A binder for Ac29, from Alphabaculovirus, faces a helical surface on which leucine, methionine and phenylalanine side chains lie among lysines, arginines and small polar groups. The chemical problem is to cover the nonpolar parts without leaving their polar neighbors buried and unpaired.

Target sequence: MPTYGKATSYTDAAKKSYMEAAKRSKDESLRQKLNQILQTKKQLSIQMQHWERIKRITKDPQEVANIDEKLFRMRMEFLKFSTNNF

Starting binder sequence: SNEKKEEKLAKKLLKKAIKALKKAKKQGISKETLFLVADLFKDEFKTLFNPNVIIPLQPADYIFYEILKSD

A model of the two together, with the target as the first chain:
């Protein structure tokens, strides 16, 4: 029955192993959150690119101004998104 | 004026990003994850380099590199 003799050593090793696993789990959770945020920012960027393309072929000055206002609001949302969700 | 509003917001958000990166580095977050945090804020950095701002070449990459390299 080899059950006794190194309890303090095993306890220290177990604590260290537990703390390292906790760090890895926190790191993996943060990575998943960051990737979700980055994917959403990518989708917002694609929507802004779409309106930039529409703007380039738009002849009516009032419609150009309307698109510029929409793009400004979208850009402000895009910049705030990182801080609001990180 | 809209460009100036974007720049002002980007500066504020970049200061928060640098602070968050330094905190995360002290907590022992992996280098790979730290690059994701930096990548999250790179567009705010690029906003500062738009035509209305004169700044030395690629200081955003240098700043993030210094944060990831330093203690």
């Amino acid at each position: 029955m080899p059950t006794y003799g190194k309890a303090t050593s095993y306890t220290d090793a177990a604590k260290k192993s537990y703390m390292e696993a906790a760090k890895r789990s926190k790191d993996e959770s943060l990575r998943q959150k960051l990737n979700q945020i980055l994917q959403t920012k990518k989708q917002l960027s694609i929507q802004m690119q779409h309106w930039e393309r529409i703007k380039r072929i738009t002849k009516d000055p009032q419609e150009v101004a309307n698109i510029d206002e929409k793009l400004f609001r979208m850009r402000m949302e895009f910049l705030k998104f990182s801080t609001n969700n990180f | 004026s809209n460009e100036k509003k974007e720049e002002k917001l980007a500066k504020k958000l970049l200061k928060k990003a640098i602070k968050a990166l330094k905190k995360a580095k002290k907590q022992g977050i992996s280098k790979e994850t730290l690059f994701l945090v930096a990548d999250l804020f790179k567009d705010e950095f690029k906003t500062l380099f738009n035509p209305n701002v004169i700044i030395p070449l690629q200081p955003a990459d240098y700043i993030f590199y210094e944060i990831l390299k330093s203690d």

All structures and effects on binding described here are computed estimates that no experiment has tested. Substituted positions always belong to the binder, and each candidate is compared with the parent sequence, the best design up to that point.

## Candidate 1

The substitutions are L to Q at position 9, V to P at 37 and F to Y at 41. L9 rests on target M76, L79 and K80, while V37 and F41 flank target F86. The candidate comes out behind in the prediction, with no reliable bound arrangement. A polar side chain on a nonpolar patch and a proline within a helix are both plausible liabilities.

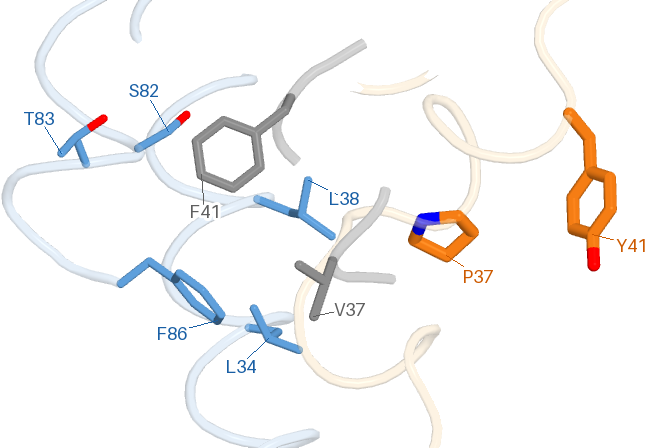
V to P at 37 and F to Y at 41 are overlaid on the parent pose near target L34, S82 and F86, with old side chains gray, new ones orange and target residues blue. Dashes in these pictures mark polar contacts in a single prediction; a bond that most other predictions lack is treated as absent in the text.

## Candidate 2

This candidate has Q to I at position 27, D to A at 39 and L to R at 40. Q27 and D39 only graze the target, whereas L40 sits against target I37, L38, S82 and F86. Predicted binding is reduced, and the placement is uncertain. Arginine may bring an unwelcome positive charge close to target K41.

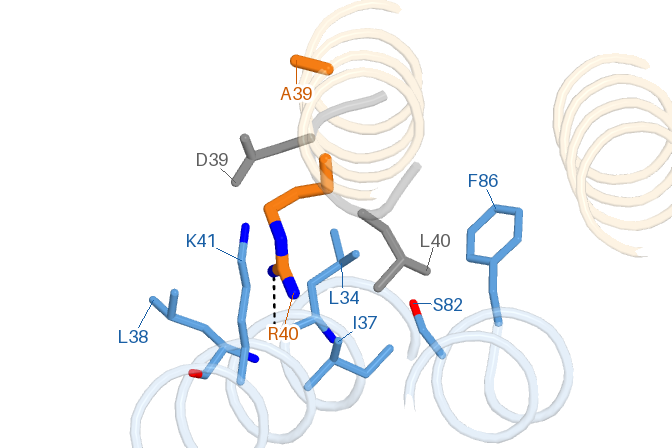
L to R at 40 and D to A at 39 are shown near target L38, K41 and F86.

## Candidate 3

L to R at position 13 accompanies E to T at 44. L13 covers target L79 and T83, and E44 forms a salt bridge with target K41. The pair is predicted to be damaging, and no dependable complex emerges. Losing either the nonpolar cover or the charge pair could be responsible.

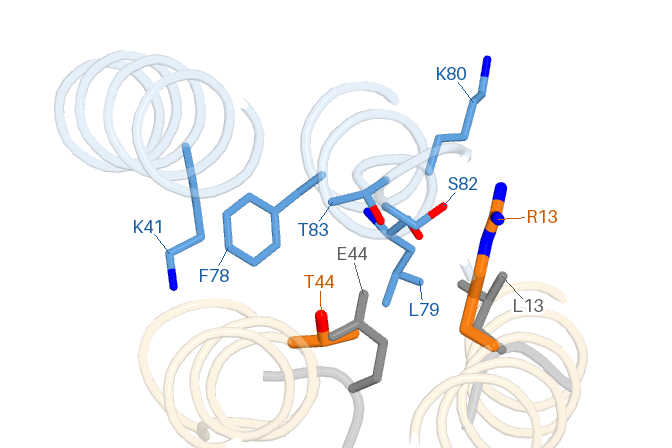
L to R at 13 and E to T at 44 appear with target K41, L79 and T83.

## Candidate 4

The changes are L to Y at position 13, E to S at 32 and L to I at 36. L13 meets target L79 and T83, L36 meets target R31 and L34, and E32 has no lasting contact. This is expected to be a weaker binder. Its pose is too uncertain to show why.

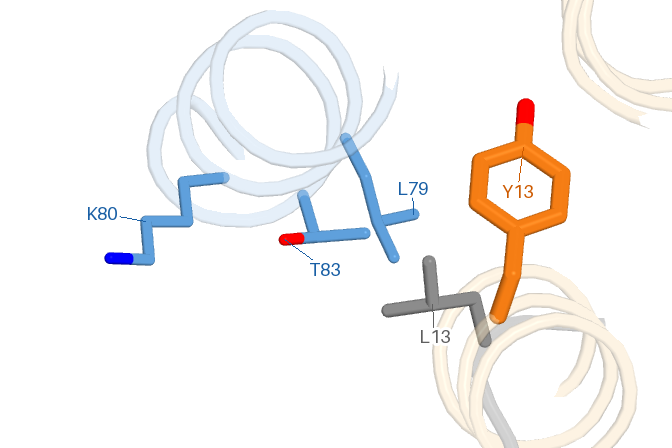
L to Y at 13 is drawn beside target L79, K80 and T83.

## Candidate 5

K to R at position 5 and L to I at 13 alter residues lying on target F72 and on target L79 and T83, respectively. They are predicted to weaken binding, leaving no trustworthy pose. Both conserve chemical character, so side-chain shape may matter, or the starting interface may be marginal.

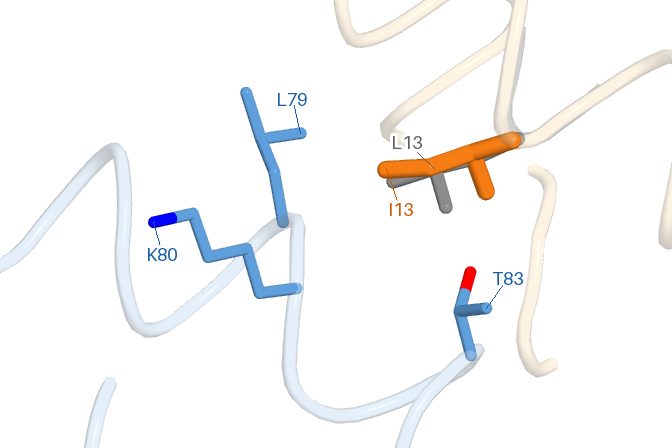
L to I at 13 faces target L79, K80 and T83.

## Candidate 6

L to P at position 9 joins L to I at 36 and F to Y at 41. The old residues touch target M76, L79 and K80; R31 and L34; and S82 and F86, respectively. The candidate comes out behind in the prediction, without a settled placement. Proline, lacking a backbone NH, probably disturbs the binder's first helix.

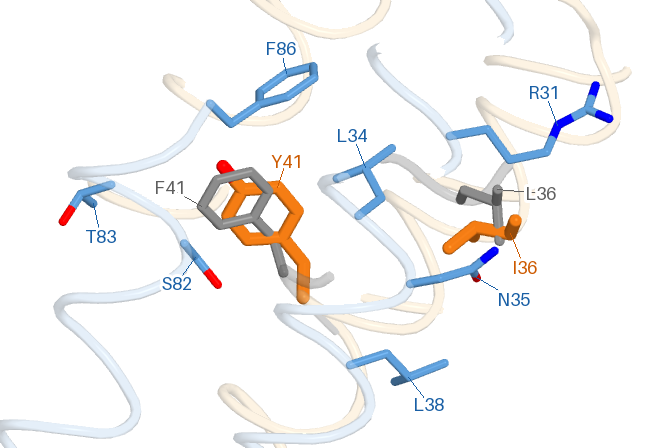
F to Y at 41 and L to I at 36 are shown with target R31, L34, S82 and F86.

## Candidate 7

The substitutions are E to D at position 44 and L to V at 48. E44 pairs with target K41 and touches target L79, while L48 makes no consistent contact. Predicted binding is improved, and this becomes the parent sequence.

D44 keeps both interactions and adds a hydrogen bond to target S82, and V48 reaches target L79, although binder E6 loses its salt bridge to target R75. The shorter acid may hold its carboxylate where it can serve both lysine and serine.

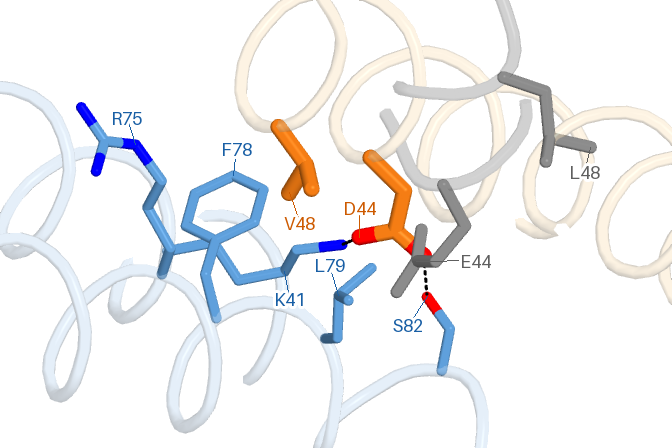
E to D at 44 and L to V at 48 appear near target K41, L79 and S82.

## Candidate 8

A to I at position 20 comes with A to Y at 24 and I to T at 63. Of the old residues, only A20 steadily touches the target, at F86. The combination is predicted to be advantageous, and all three substitutions are carried forward.

I20 spans target T83 and F86, Y24 lies against target L30 and F86, and T63 stays off the interface. The larger side chains probably bury nonpolar surface that alanine leaves exposed.

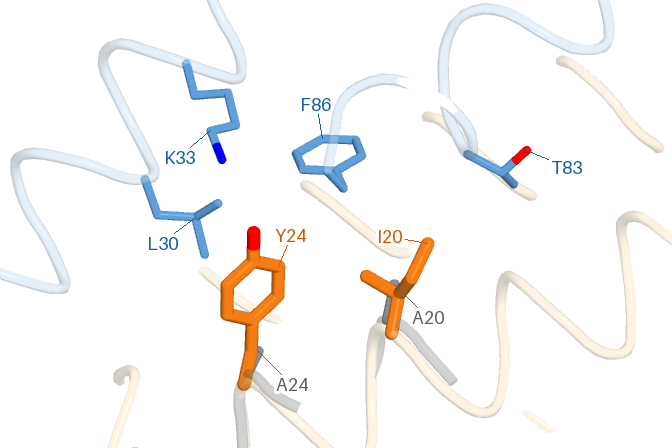
A to I at 20 and A to Y at 24 are shown near target L30, T83 and F86, with the old binder overlaid on the new pose.

## Candidate 9

L to Y at position 13 is paired with K to A at 16. L13 now contacts target L79, K80 and T83, and K16 contacts target T83. Predicted binding is essentially unchanged, and the parent sequence stays. Y13 retains target L79 and T83, and A16 still reaches T83, suggesting that the main packing survives.

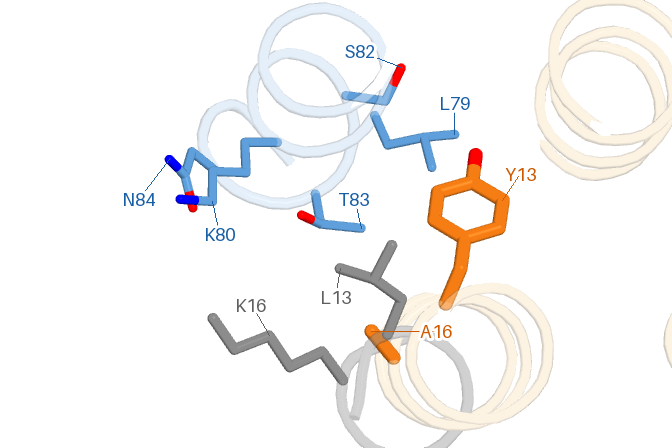
L to Y at 13 and K to A at 16 are drawn with target L79, K80 and T83.

## Candidate 10

This candidate carries E to Y at position 6, I to V at 20 and Y to A at 24. E6 has regained its salt bridge to target R75, while I20 and Y24 border target F86. A weaker binder is expected.

Y6 touches target F72 and M76 but offers R75 only a hydrogen bond. V20 loses target T83, and A24 merely brushes target L30. The lost charge pair and thinner packing may both contribute.

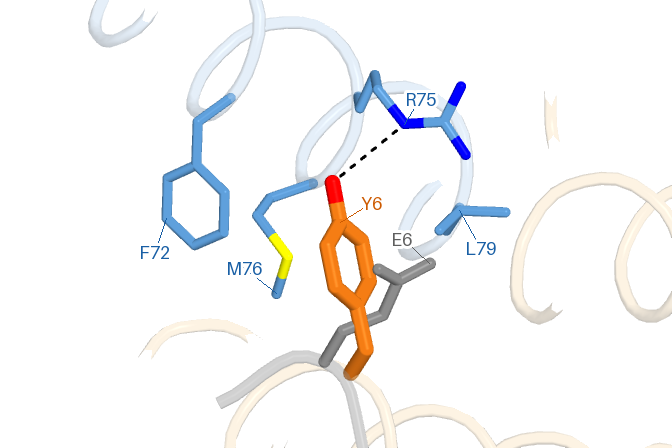
E to Y at 6 is shown among target F72, R75 and M76.

## Candidate 11

The substitutions are L to F at position 9, Y to S at 24 and D to N at 44. L9 lies on target M76, L79 and K80, Y24 on target L30 and F86, and D44 bonds to target K41 and S82. The candidate comes out far behind in the prediction.

F9 keeps the same neighbors, but S24 hardly reaches the target, and neutral N44 trades both polar links for contact with target F78. These losses are the likelier causes.

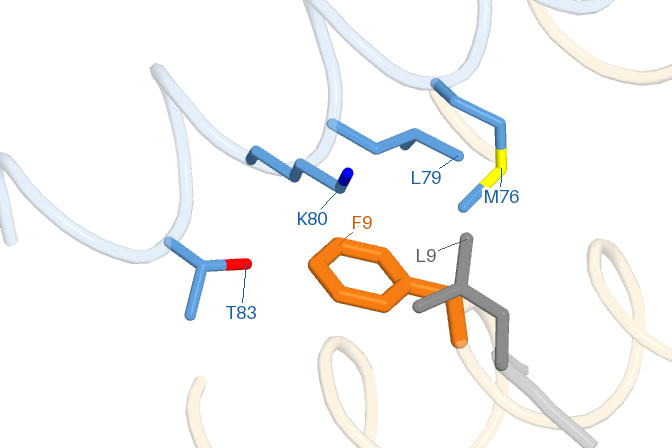
L to F at 9 appears against target M76, L79 and K80.

## Candidate 12

K to R at position 16 joins L to N at 40 and T to Y at 47. K16 touches target T83, L40 touches target L34, L38 and F86, and the T47 backbone hydrogen-bonds to target R75. The set is predicted to strengthen binding and defines the new parent sequence.

R16 stays on T83. N40 gives up F86 but keeps L34 and L38 and hydrogen-bonds to target K41 and S82. Y47 lies along target M48, R75 and F78 and hydrogen-bonds to target S45. Both N40 and Y47 appear to suit mixed polar and nonpolar surroundings, though their contributions cannot be separated.

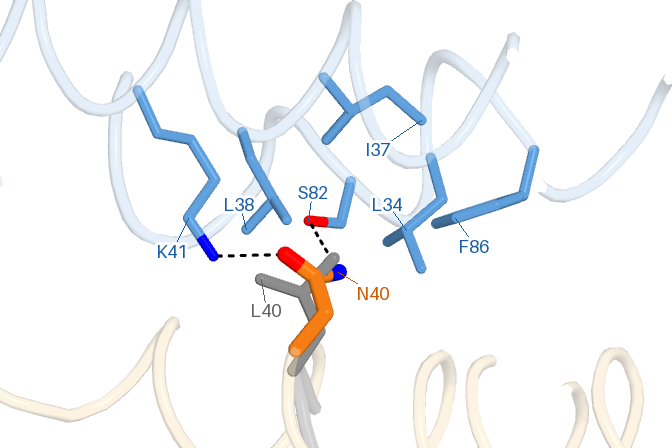
L to N at 40 is drawn with target L34, L38, K41 and S82.

## Candidate 13

The changes are N to S at position 2, E to D at 32 and N to L at 40. N2 rests on target F72, E32 has no persistent partner, and N40 bonds to target K41 and S82. Predicted binding is reduced.

L40 recovers target F86 but forfeits the hydrogen bonds, while S2 and D32 only skim the target. This supports a polar role for position 40 without isolating it.

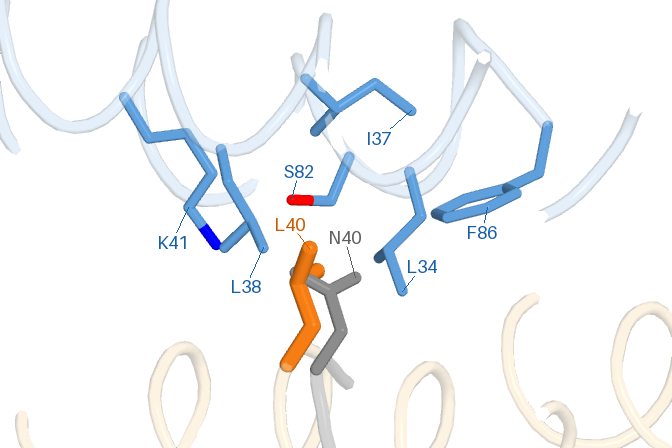
N to L at 40 is shown near target K41, S82 and F86.

## Candidate 14

N to G at position 2 accompanies I to A at 20 and Y to V at 24. N2 meets target F72, and I20 and Y24 together cover target L30, T83 and F86. The result is expected to be a much weaker binder. G2 loses its contact, and A20 and V24 scarcely reach F86, again suggesting that this patch needs bulk.

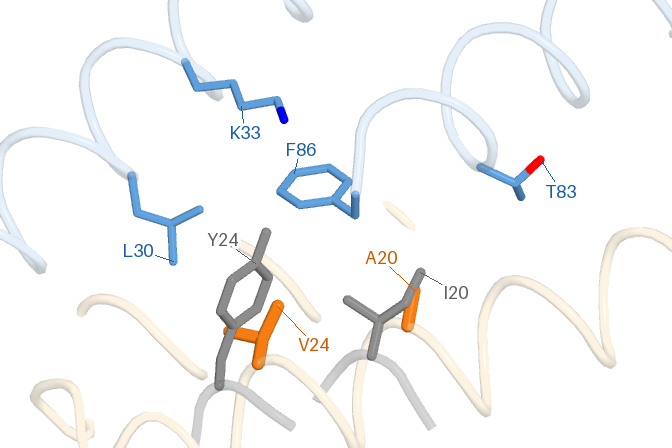
Y to V at 24 and I to A at 20 appear beside target L30, T83 and F86.

## Candidate 15

The substitutions are K to A at position 4, which lies off the interface, and L to Y at 13, which covers target L79, K80 and T83. They are predicted to be damaging.

Y13 gains a hydrogen bond to target S82 but loses K80, and binder N2 and E6 slip from target F72 and M76. The ring may shift the first helix, but similar losses carry no predicted cost in candidate 9, so the explanation is incomplete.

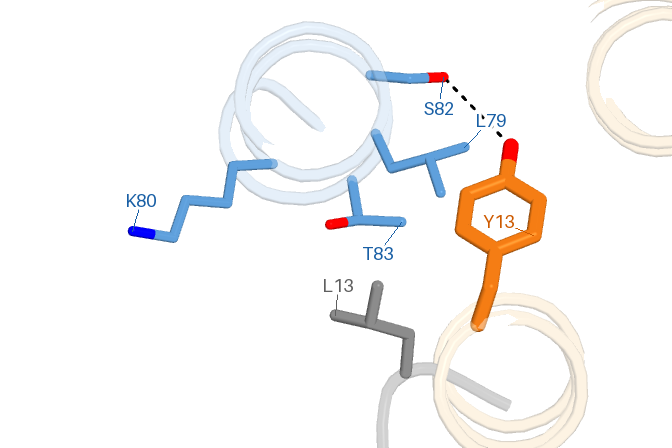
L to Y at 13 is drawn with target L79, K80, S82 and T83.

## Candidate 16

I to M at position 29 comes with T to E at 33 and D to T at 44. I29 lies on target K26, D27 and L30, T33 hydrogen-bonds to target D27 and R31, and D44 engages target K41 and S82. Predicted binding is sharply reduced, with no credible pose. E33 may repel target D27, and T44 cannot form a salt bridge.

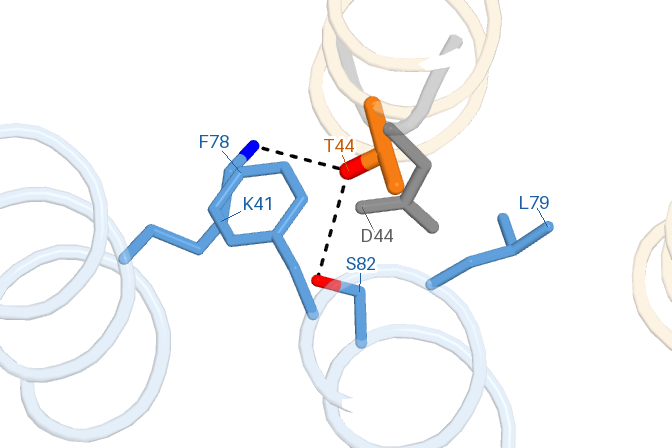
D to T at 44 is shown near target K41, L79 and S82.

## Candidate 17

E to D at position 6 is combined with L to Y at 13. E6 touches target M76, and L13 touches target L79, K80 and T83. This candidate comes out behind in the prediction. D6 moves to target F72, Y13 exchanges T83 for M76, and binder L9 loses L79, consistent with a less favorable seating of the helix.

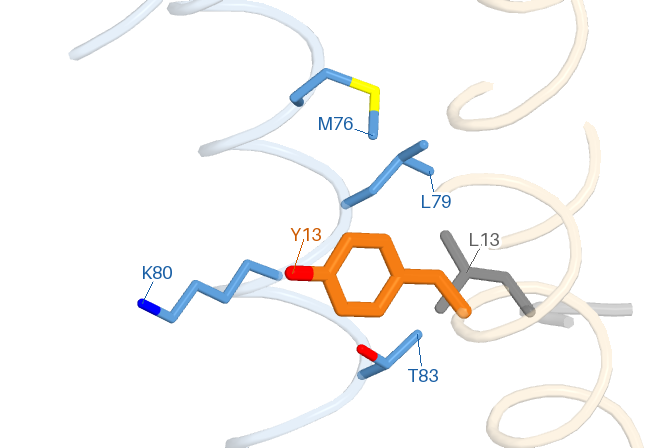
L to Y at 13 appears among target M76, L79, K80 and T83.

## Candidate 18

The substitutions are L to W at position 13, G to R at 28 and E to K at 32. Only L13 has steady contacts, with target L79, K80 and T83. The set is predicted to weaken binding.

W13 hydrogen-bonds to target S82 but loses K80, while R28 and K32 make little or no contact. Ring size, loss of a flexible loop glycine or added positive charge could each be responsible.

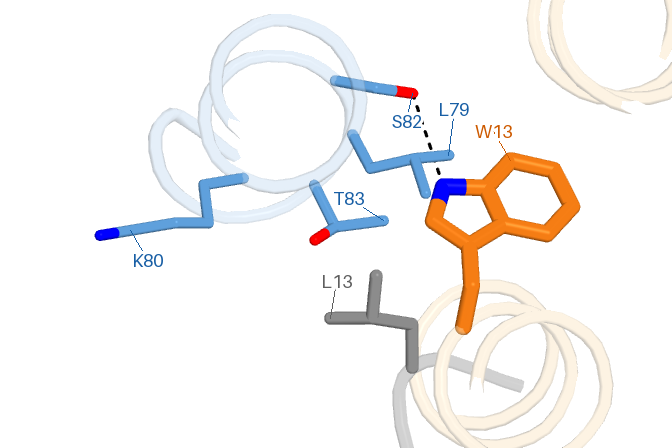
L to W at 13 is drawn beside target L79, S82 and T83.

## Interface preferences

Candidate 12 is the best design overall, with a confidently modeled interface and much better predicted binding than the start.

Final binder sequence: SNEKKEEKLAKKLLKRAIKILKKYKKQGISKETLFLVADNFKDDFKYVFNPNVIIPLQPADYTFYEILKSD

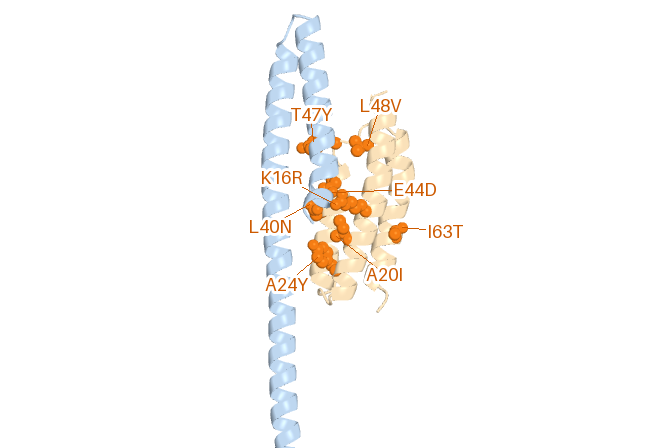
The final complex shows the target in pale blue and the binder in pale orange, with side chains that differ from the start as orange spheres.

Because substitutions come in groups, preferences at individual positions are inferences. The predictions favor leucines at binder positions 9 and 13 over target M76, L79 and T83, and large, mainly nonpolar residues at 20 and 24, where isoleucine and tyrosine join binder V37 and F41 around target F86. At target K41 and S82, they favor a short acid at 44 and a hydrogen-bonding amide at 40. Tyrosine at 47 extends the interface to target S45 and M48, while binder I29, S30 and T33 hold the region around target D27.

The predictions disfavor designs that shrink positions 20 and 24, remove the charge at 44, put proline in a contacting helix, or place arginine at 40 or an acid at 33. Larger aromatic residues at 13 are at best predicted to be tolerated, even when they add a hydrogen bond.